# Shaping a minibinder against ribosomal protein uL23

The target was the large ribosomal subunit protein uL23 from Psittacicella: MSNNSRLQSAIKYTIFTEKAAKLQSEKGVLTFVVDKRTNKVELAQAVEAVLGVKVKSINILNVKGKTKYRGNRKGRRSDFKKAYITLPADANLNQIESAIE

The starting design was an 85-residue minibinder: SDGEVAKMSKAQVRAAFRKLAKRVKRLGKKVAKKKTKKARKLAKYARKLRFHVRIRLKLKGQSARILRRQLRKYMRAFRKIKRAQ

Co-folded model of the target and the binder:
């Protein structure tokens, strides 16, 4: 299996909000939406392949979908799995962010 | 802009992500030249935005709908930085 297949099966996308950016800056925590079937071992491997550094810890949460509106039309968001990925304390966040270039 | 995003294919959205990454880098450098506390915070935020856009480009396996939604979110964050500088 190629690295790209593993990334497709574990990581869906990152979350970049003001809250997520603050966590990244202050605590070295990245926020990902991940596949519902993934586990911490697979996710750690996928994240390390993308970032080129080892992760310190992973916390996974199941997030329930909420009702949303599109104009006057009512819809419901899908449930998703969120992961908070803590990078090692000795990792230089600026260096990691630059290396992804 | 947001209307044009709604029509993009996967390939077009990926090209737009690459272009956005370059624009965010340029904006971050411009903001950093001001050397104020506000500008330093904005430059850090721009660097993080670019980091997330670059991660998006390394990931695969998402539908065009999801990719377009992500592009809109990143474009909004980019515009926020432009307004705040």
């Amino acid at each position: 299996m190629s690295n790209n297949s593993r990334l497709q099966s574990a990581i869906k996308y990152t979350i970049f909000t003001e809250k997520a950016a603050k966590l990244q800056s202050e605590k070295g925590v990245l926020t990902f939406v991940v596949d519902k079937r993934t586990n911490k071992v697979e996710l750690a491997q996928a994240v390390e392949a993308v970032l080129g550094v080892k992760v310190k810890s992973i916390n996974i949460l199941n997030v329930k979908g909420k009702t949303k509106y599109r104009g006057n039309r009512k819809g419901r968001r899908s449930d998703f799995k969120k992961a908070y990925i803590t990078l090692p304390a000795d990792a230089n966040l600026n260096q990691i962010e630059s290396a992804i270039e | 802009s947001d209307g044009e995003v709604a029509k993009m294919s996967k390939a077009q959205v990926r090209a737009a992500f690459r272009k956005l990454a370059k624009r965010v880098k340029r904006l971050g450098k411009k903001v950093a030249k001001k050397k104020t506390k506000k500008a330093r915070k904005l430059a850090k935020y721009a660097r993080k935005l670019r980091f997330h856009v670059r991660i998006r480009l390394k990931l695969k396996g998402q539908s065009a709908r999801i990719l377009r939604r992500q592009l809109r979110k990143y474009m909004r964050a980019f515009r926020k930085i432009k307004r705040a500088q």

The site combined a strand segment of the target, K12 to I15, with the adjoining F16, a polar edge at Q24 and S25, and a hydrophobic patch around L30, L51 and I100, bordered by the acidic E97 and E101. The binder's third helix lay across this surface, with the following loop and the fourth helix reaching toward the strand.

Every structure here was computed, and the effect of each change was deduced from how a model rated the predicted interface, with nothing measured. Each round was compared with the parent, the best design up to that point.

## 1. K48R and H52S

With K48R and H52S, predicted binding was much weaker. Both sites lay on the third helix. R48 found a salt bridge to target E97 but gave up the lysine's contact with F16 and its hydrogen bond to S25. H52 had hydrogen-bonded to target T14 and Q24, whereas the short serine only touched F16. Losing that bridge between strand and helix may have been costly, though the changes were not separated.

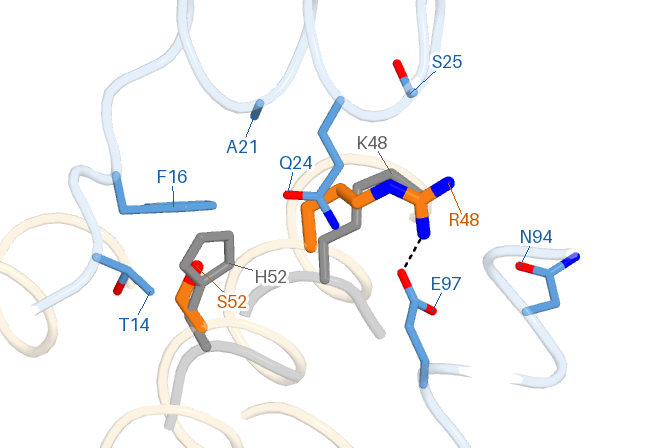
K48R and H52S near target T14, F16, Q24, S25 and E97, with old side chains gray, new ones orange and target residues blue. Here and below, any dashes link polar atoms that lie close in one sampled model; the text goes by what most predictions agree on, which may be fewer bonds.

## 2. K48V and H52V

K48V with H52V left the design far less likely to bind, by the model. V48 rested against target F16, A21 and Q24, and V52 against F16 alone. Valine has no polar side-chain atoms, so the hydrogen bonds to target S25, T14 and Q24 disappeared. Removal of the histidine was the common feature of these two rounds.

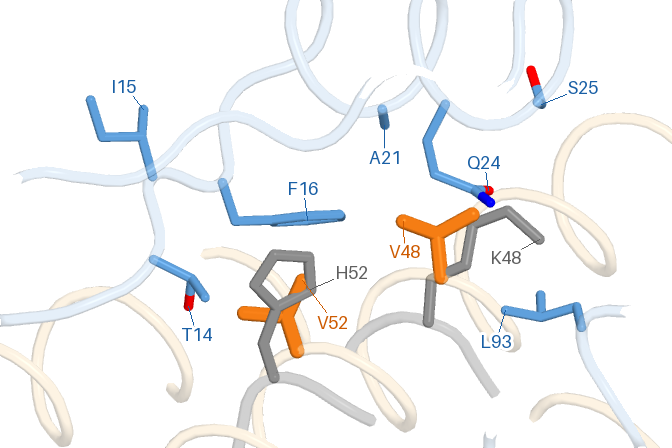
K48V and H52V beside target T14, F16, A21, Q24 and S25.

## 3. L49Q and R56K

Predicted binding fell sharply with L49Q and R56K. In the parent, L49 had leaned on target F16, and R56 had hydrogen-bonded to the backbone of target K12. The model could not place the variant reliably, leaving no new contacts to interpret. A polar amide might be a poor substitute for leucine beside an aromatic ring, but the lysine could also have been responsible.

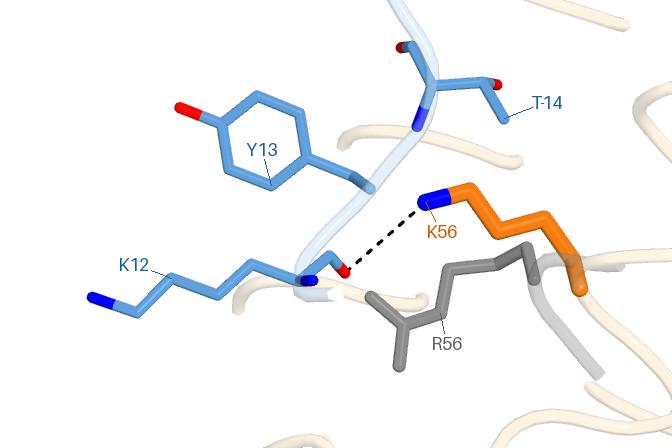
R56K beside target K12, Y13 and T14.

## 4. R56E and Q70V

R56E and Q70V left predicted binding about the same, and the starting design remained the parent. E56 traded the arginine's bond to the target K12 backbone for contact with Y13 and hydrogen bonds to the backbone and side chain of T14. On the fourth helix, V70 touched target Y13 as glutamine had. A positive charge at 56 thus appeared dispensable.

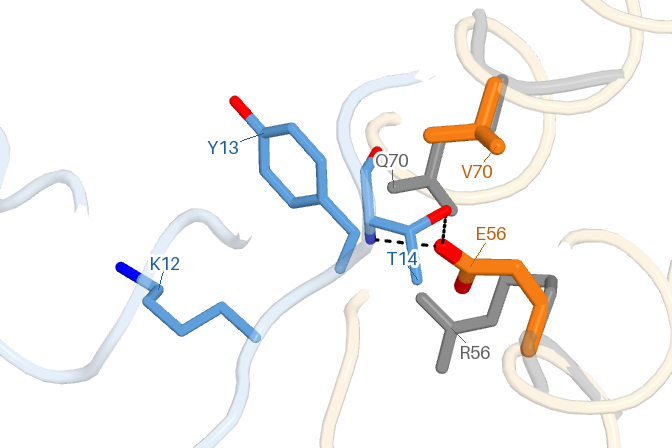
R56E and Q70V along target K12, Y13 and T14.

## 5. R56Q

R56Q alone made predicted binding stronger and was carried forward. Instead of bonding to the backbone of target K12, the glutamine lay against Y13 and hydrogen-bonded to the T14 backbone. A neutral amide can both donate and accept hydrogen bonds, which plausibly suited the exposed backbone of this strand. Elsewhere, binder R47 reached target L93, I55 reached F32 and K58 bonded to the A99 backbone, while F51 and I55 shed some contacts, so the benefit may not have been purely local.

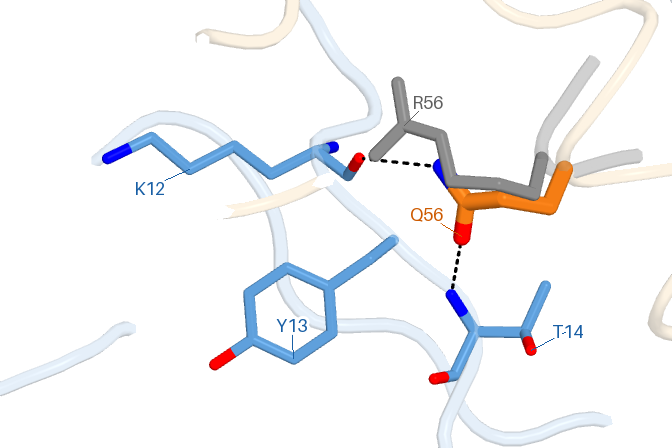
R56Q next to target K12, Y13 and T14.

## 6. F51D and H52R

The model judged F51D with H52R much less likely to bind. F51 had sat among target L30, I96 and I100; aspartate left them, bonding to Q24 and touching L93. R52 retained contact with target T14 and F16 and the bond to Q24, but bonded to the I15 backbone in place of T14. Binder R47 also lost its salt bridge to target E97. A carboxylate beside a hydrophobic patch was one likely liability, and the longer side chain at 52 another.

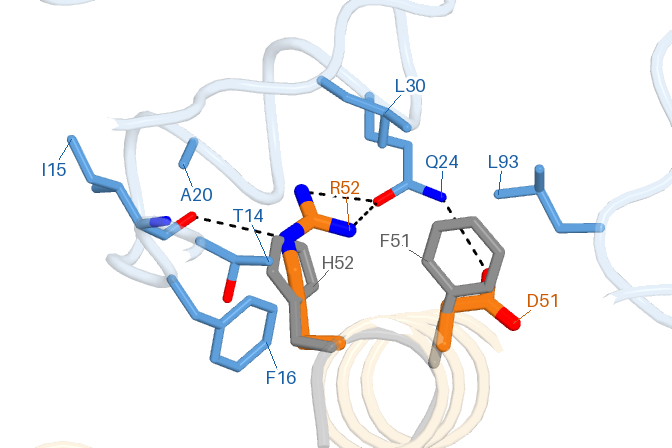
F51D and H52R among target T14, I15, F16, Q24, L30 and L93.

## 7. L59Y and Q70S

L59Y and Q70S gave much weaker predicted binding. In the binder's loop, L59 had touched just target I11, while tyrosine spread to Q8, A46 and V50 and bonded to the A46 backbone. However, neighboring K58 lost its bonds to the backbone of target V50 and A99. S70 only grazed target Y13 and lacked the glutamine's bond to the T14 backbone. The bulky ring may have gained its contacts by displacing more useful ones.

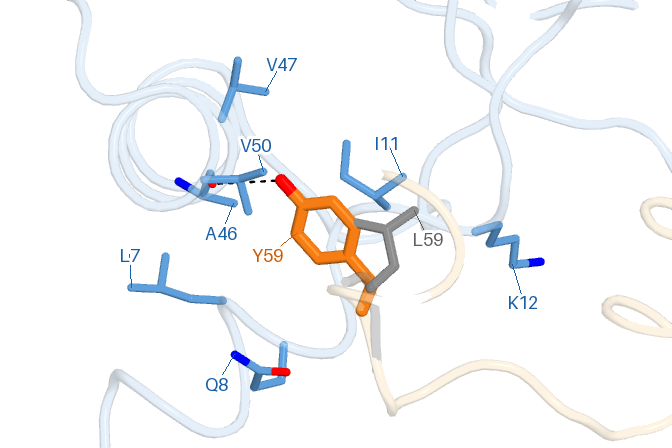
L59Y amid target Q8, I11, A46 and V50.

## 8. Q56W and L59Y

Pairing Q56W with L59Y also weakened predicted binding greatly. Tryptophan covered target I11 through T14 without the glutamine's backbone hydrogen bond. Y59 touched Q8, I11 and V50 and bonded to the backbone near the target's N terminus. Farther away, binder R47 lost its bond to target N94, and K48 its bond to S25. Large rings at this end may have shifted the seating of the whole helix.

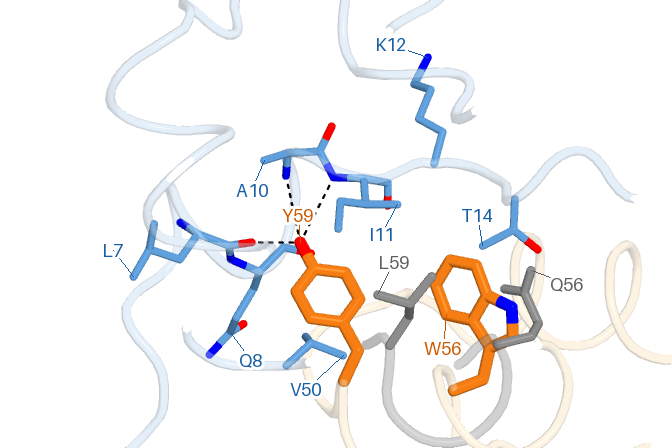
Q56W and L59Y near target Q8, I11, K12, T14 and V50.

## 9. F51S and R54K

Predicted binding was essentially unchanged by F51S and R54K, and neither was kept. S51 left the hydrophobic patch and touched only target E97. R54 had bonded to the backbone of target I100 and E101; lysine bonded to that of I96 and E97 and lay against I96 and I100, perhaps covering some of the vacated surface. Binder R47 lost its links to target L93, N94 and E97. The contacts did not readily explain why these losses cost so little.

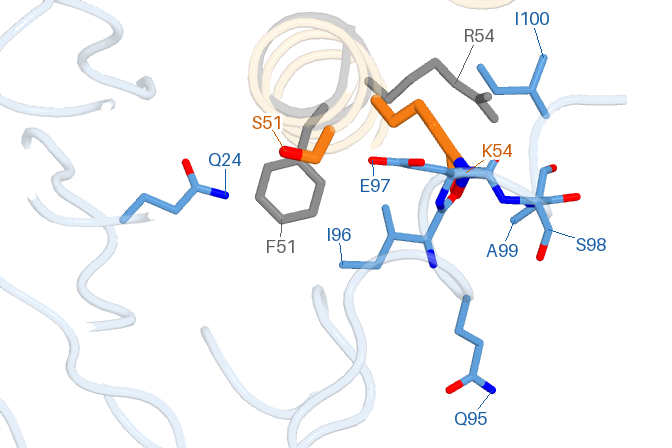
F51S and R54K near target I96, E97 and I100.

## 10. K48Y and L59R

With K48Y and L59R, the design was about as likely to bind as the parent, by the model, and was set aside. Y48 kept contact with target F16 and extended to L30, L87 and L93, without the lysine's hydrogen bond to S25. R59 bonded to the target I11 backbone and touched K12. Meanwhile, binder H52 lost its side-chain bonds to target T14 and Q24 but gained a bond to T14 through its backbone. Gains and losses may have roughly cancelled.

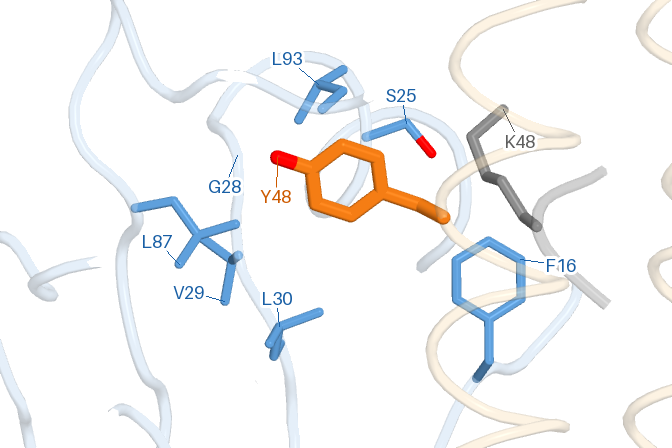
K48Y with target F16, S25, L30, L87 and L93.

## 11. Y45V and Q56I

Y45V and Q56I made predicted binding weaker. On the third helix, Y45 had covered target F16 and A21, while the smaller valine scarcely reached F16. I56 merely brushed target Y13, and its side chain could not replace the glutamine's bond to the T14 backbone. Each change withdrew something from the interface, and either could have caused the decline.

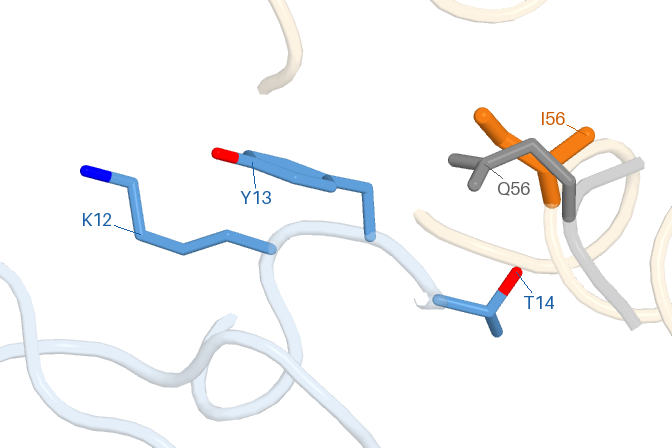
Q56I facing target K12, Y13 and T14.

## 12. K48L and Y74F

K48L with Y74F strengthened predicted binding, and both passed into the new parent. Leucine kept the lysine's contacts with target F16, A21 and Q24 but dropped the bond to S25. It probably suited the largely nonpolar surface there, with no charge to shield from water. On the fourth helix, F74 lost the tyrosine's hydrogen bond to target T14 and touched T14 and F16 only lightly, while binder R69 gained a bond to target Y13. Neither change could be credited alone, but the two surrendered bonds were evidently not essential.

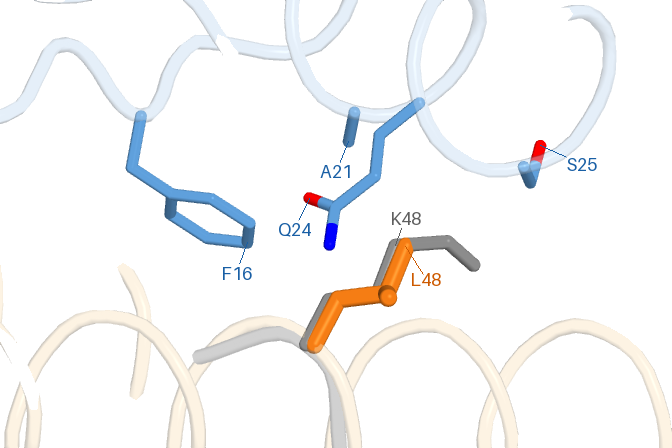
K48L against target F16, A21, Q24 and S25.

## 13. K44Y and L48F

By the model, K44Y and L48F made the design less likely to bind. Y44, on the third helix, touched target S25 just as lysine had. F48 kept the leucine's neighbors and added target A20, while binder R50 gained a salt bridge to target E101 and R54 lost a bond to the E97 backbone. These small shifts offered no clear explanation, particularly as a ring at 48 had been tolerated in round 10.

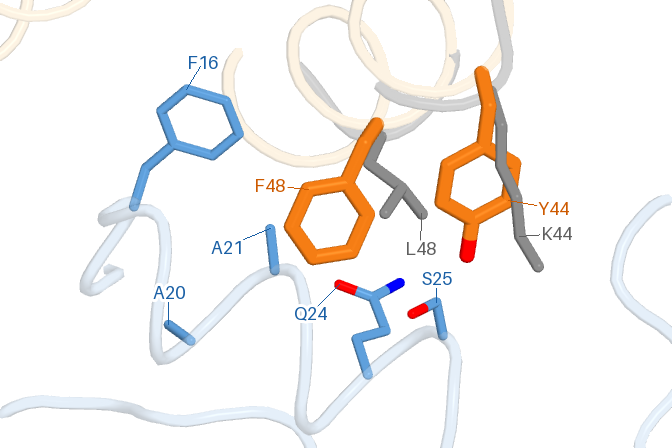
K44Y and L48F near target F16, A20, A21, Q24 and S25.

## 14. F17M

F17M made no appreciable difference to predicted binding and was not retained. The position lay on the binder's second helix, where neither residue made lasting contact with the target. Binder I55 lost its contact with target I100, with little apparent consequence.

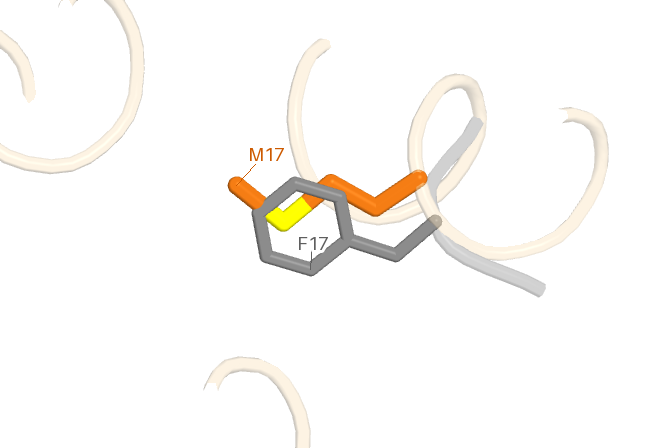
F17M, with no target residue close enough to be drawn.

## 15. F51M and A64V

Predicted binding was stronger with F51M and A64V, and this design became the parent. Methionine kept the phenylalanine's contacts with target I96 and I100 but let go of Q24, L30 and L93. Binder L48 now reached target S25, and R54 exchanged a bond to the E97 backbone for one to I100. A flexible hydrophobic side chain may have let the helix settle better. V64, on the fourth helix, stayed clear of the target as alanine had, though an effect through the binder's fold could not be excluded.

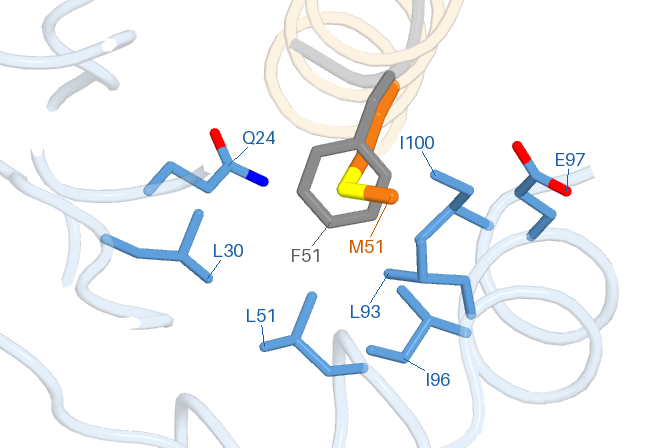
F51M among target Q24, L30, L93, I96 and I100.

## 16. R47N and K60Q

R47N with K60Q weakened predicted binding. From the third helix, R47 had lain against target L93, hydrogen-bonded to N94 and formed a salt bridge with E97. The short, neutral asparagine maintained none of these, although binder R50 took up a salt bridge to E97. In the loop, Q60 made somewhat fuller contact with target Q8 than lysine had. The missing arginine seemed the likelier cause.

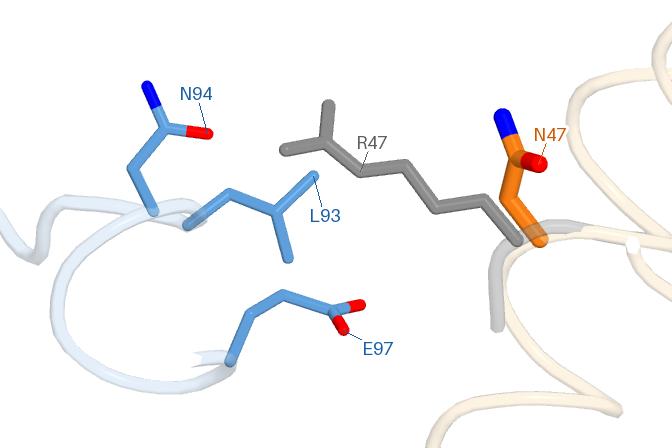
R47N opposite target L93, N94 and E97.

## 17. R47N and Q70E

Combining R47N with Q70E likewise gave weaker predicted binding. N47 again stood away from the target, and R50 again paired with target E97. E70 stayed against target Y13, but both it and Q56 lost their bonds to the T14 backbone. A similar result with a different partner strengthened the case for arginine at 47, without isolating it.

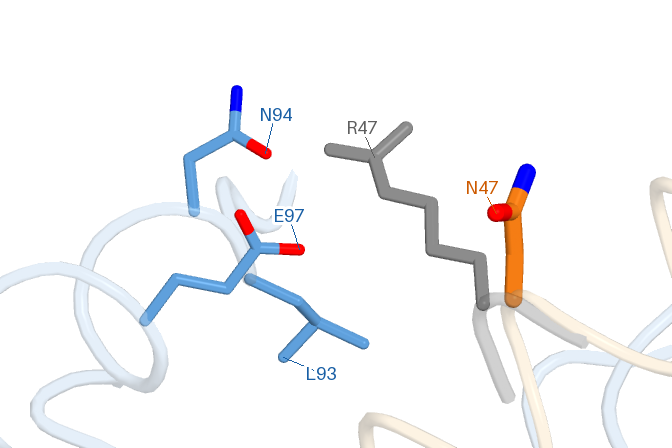
R47N shown with target L93, N94 and E97.

## 18. K60G

The model found K60G about as likely to bind as the parent, which stayed in place. Lysine and glycine both only skimmed target Q8, and binder M51 gained a contact with target L93. This loop side chain apparently contributed little.

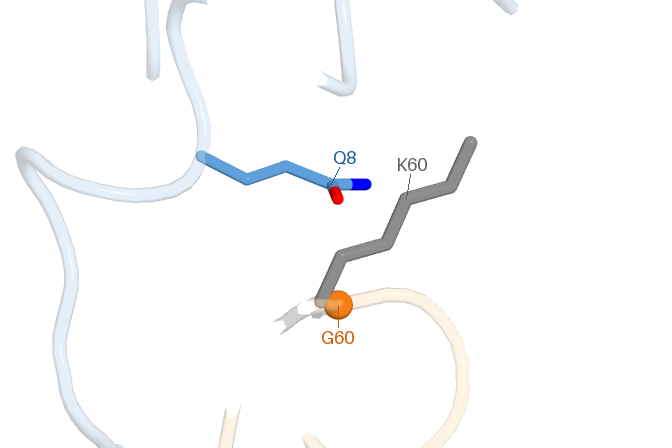
K60G near target Q8.

## 19. I55V and K58R

I55V and K58R left predicted binding much as it was, and were not adopted. The smaller V55 kept contact with target I100 but exchanged F32 and L51 for V50. R58 retained the lysine's contact with I100 and its bond to the A99 backbone, while losing target V50. Both changes preserved the side chain's character, which probably helped the interface accommodate them.

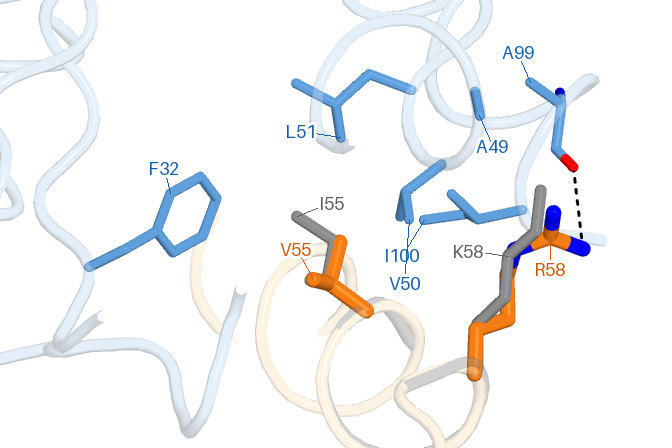
I55V and K58R near target F32, V50, L51, A99 and I100.

## The final design and what the target wants

The best design was the one from round 15, carrying K48L, F51M, R56Q, A64V and Y74F: SDGEVAKMSKAQVRAAFRKLAKRVKRLGKKVAKKKTKKARKLAKYARLLRMHVRIQLKLKGQSVRILRRQLRKFMRAFRKIKRAQ

The model placed its interface with confidence, and its predicted binding was much stronger than that of the starting design.

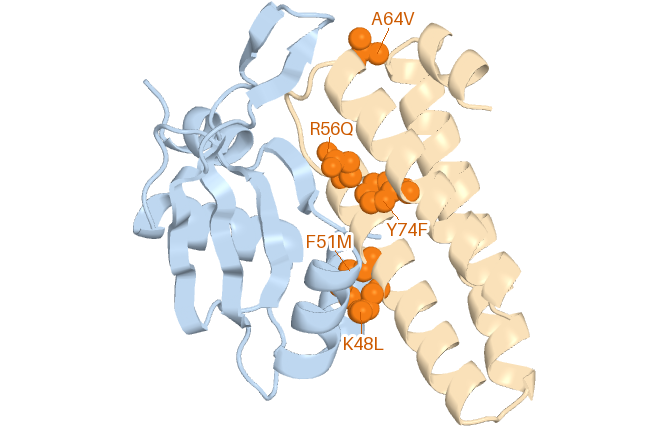
The final complex, with the target pale blue, the binder pale orange and the side chains that differ from the start as orange spheres.

The predictions favored a third helix combining moderately sized hydrophobic side chains with well-placed polar ones. Glutamine at 56, meeting target Y13 and the T14 backbone, was the only improvement traced to a single change. Histidine at 52 spanned target T14 and Q24, and every pair of changes that replaced it fared much worse. Arginine was preferred to asparagine at 47, facing target N94 and E97.

Leucine at 48 against target F16 and methionine at 51 against I96 and I100 were favored, each alongside a second change. The final interface also placed L49 on target F16, I55 in the hydrophobic patch, and the basic R54 and K58 against backbone near the target's C terminus. On the fourth helix, Q70 bonded to the target T14 backbone, and 74 did not need a hydroxyl.

On the evidence of paired changes, the predictions argued against aspartate at 51, tryptophan or isoleucine at 56, and tyrosine at 59, while positions 17 and 60 tolerated the single changes tried. Larger side chains that touched more of this target did not by themselves promise stronger predicted binding.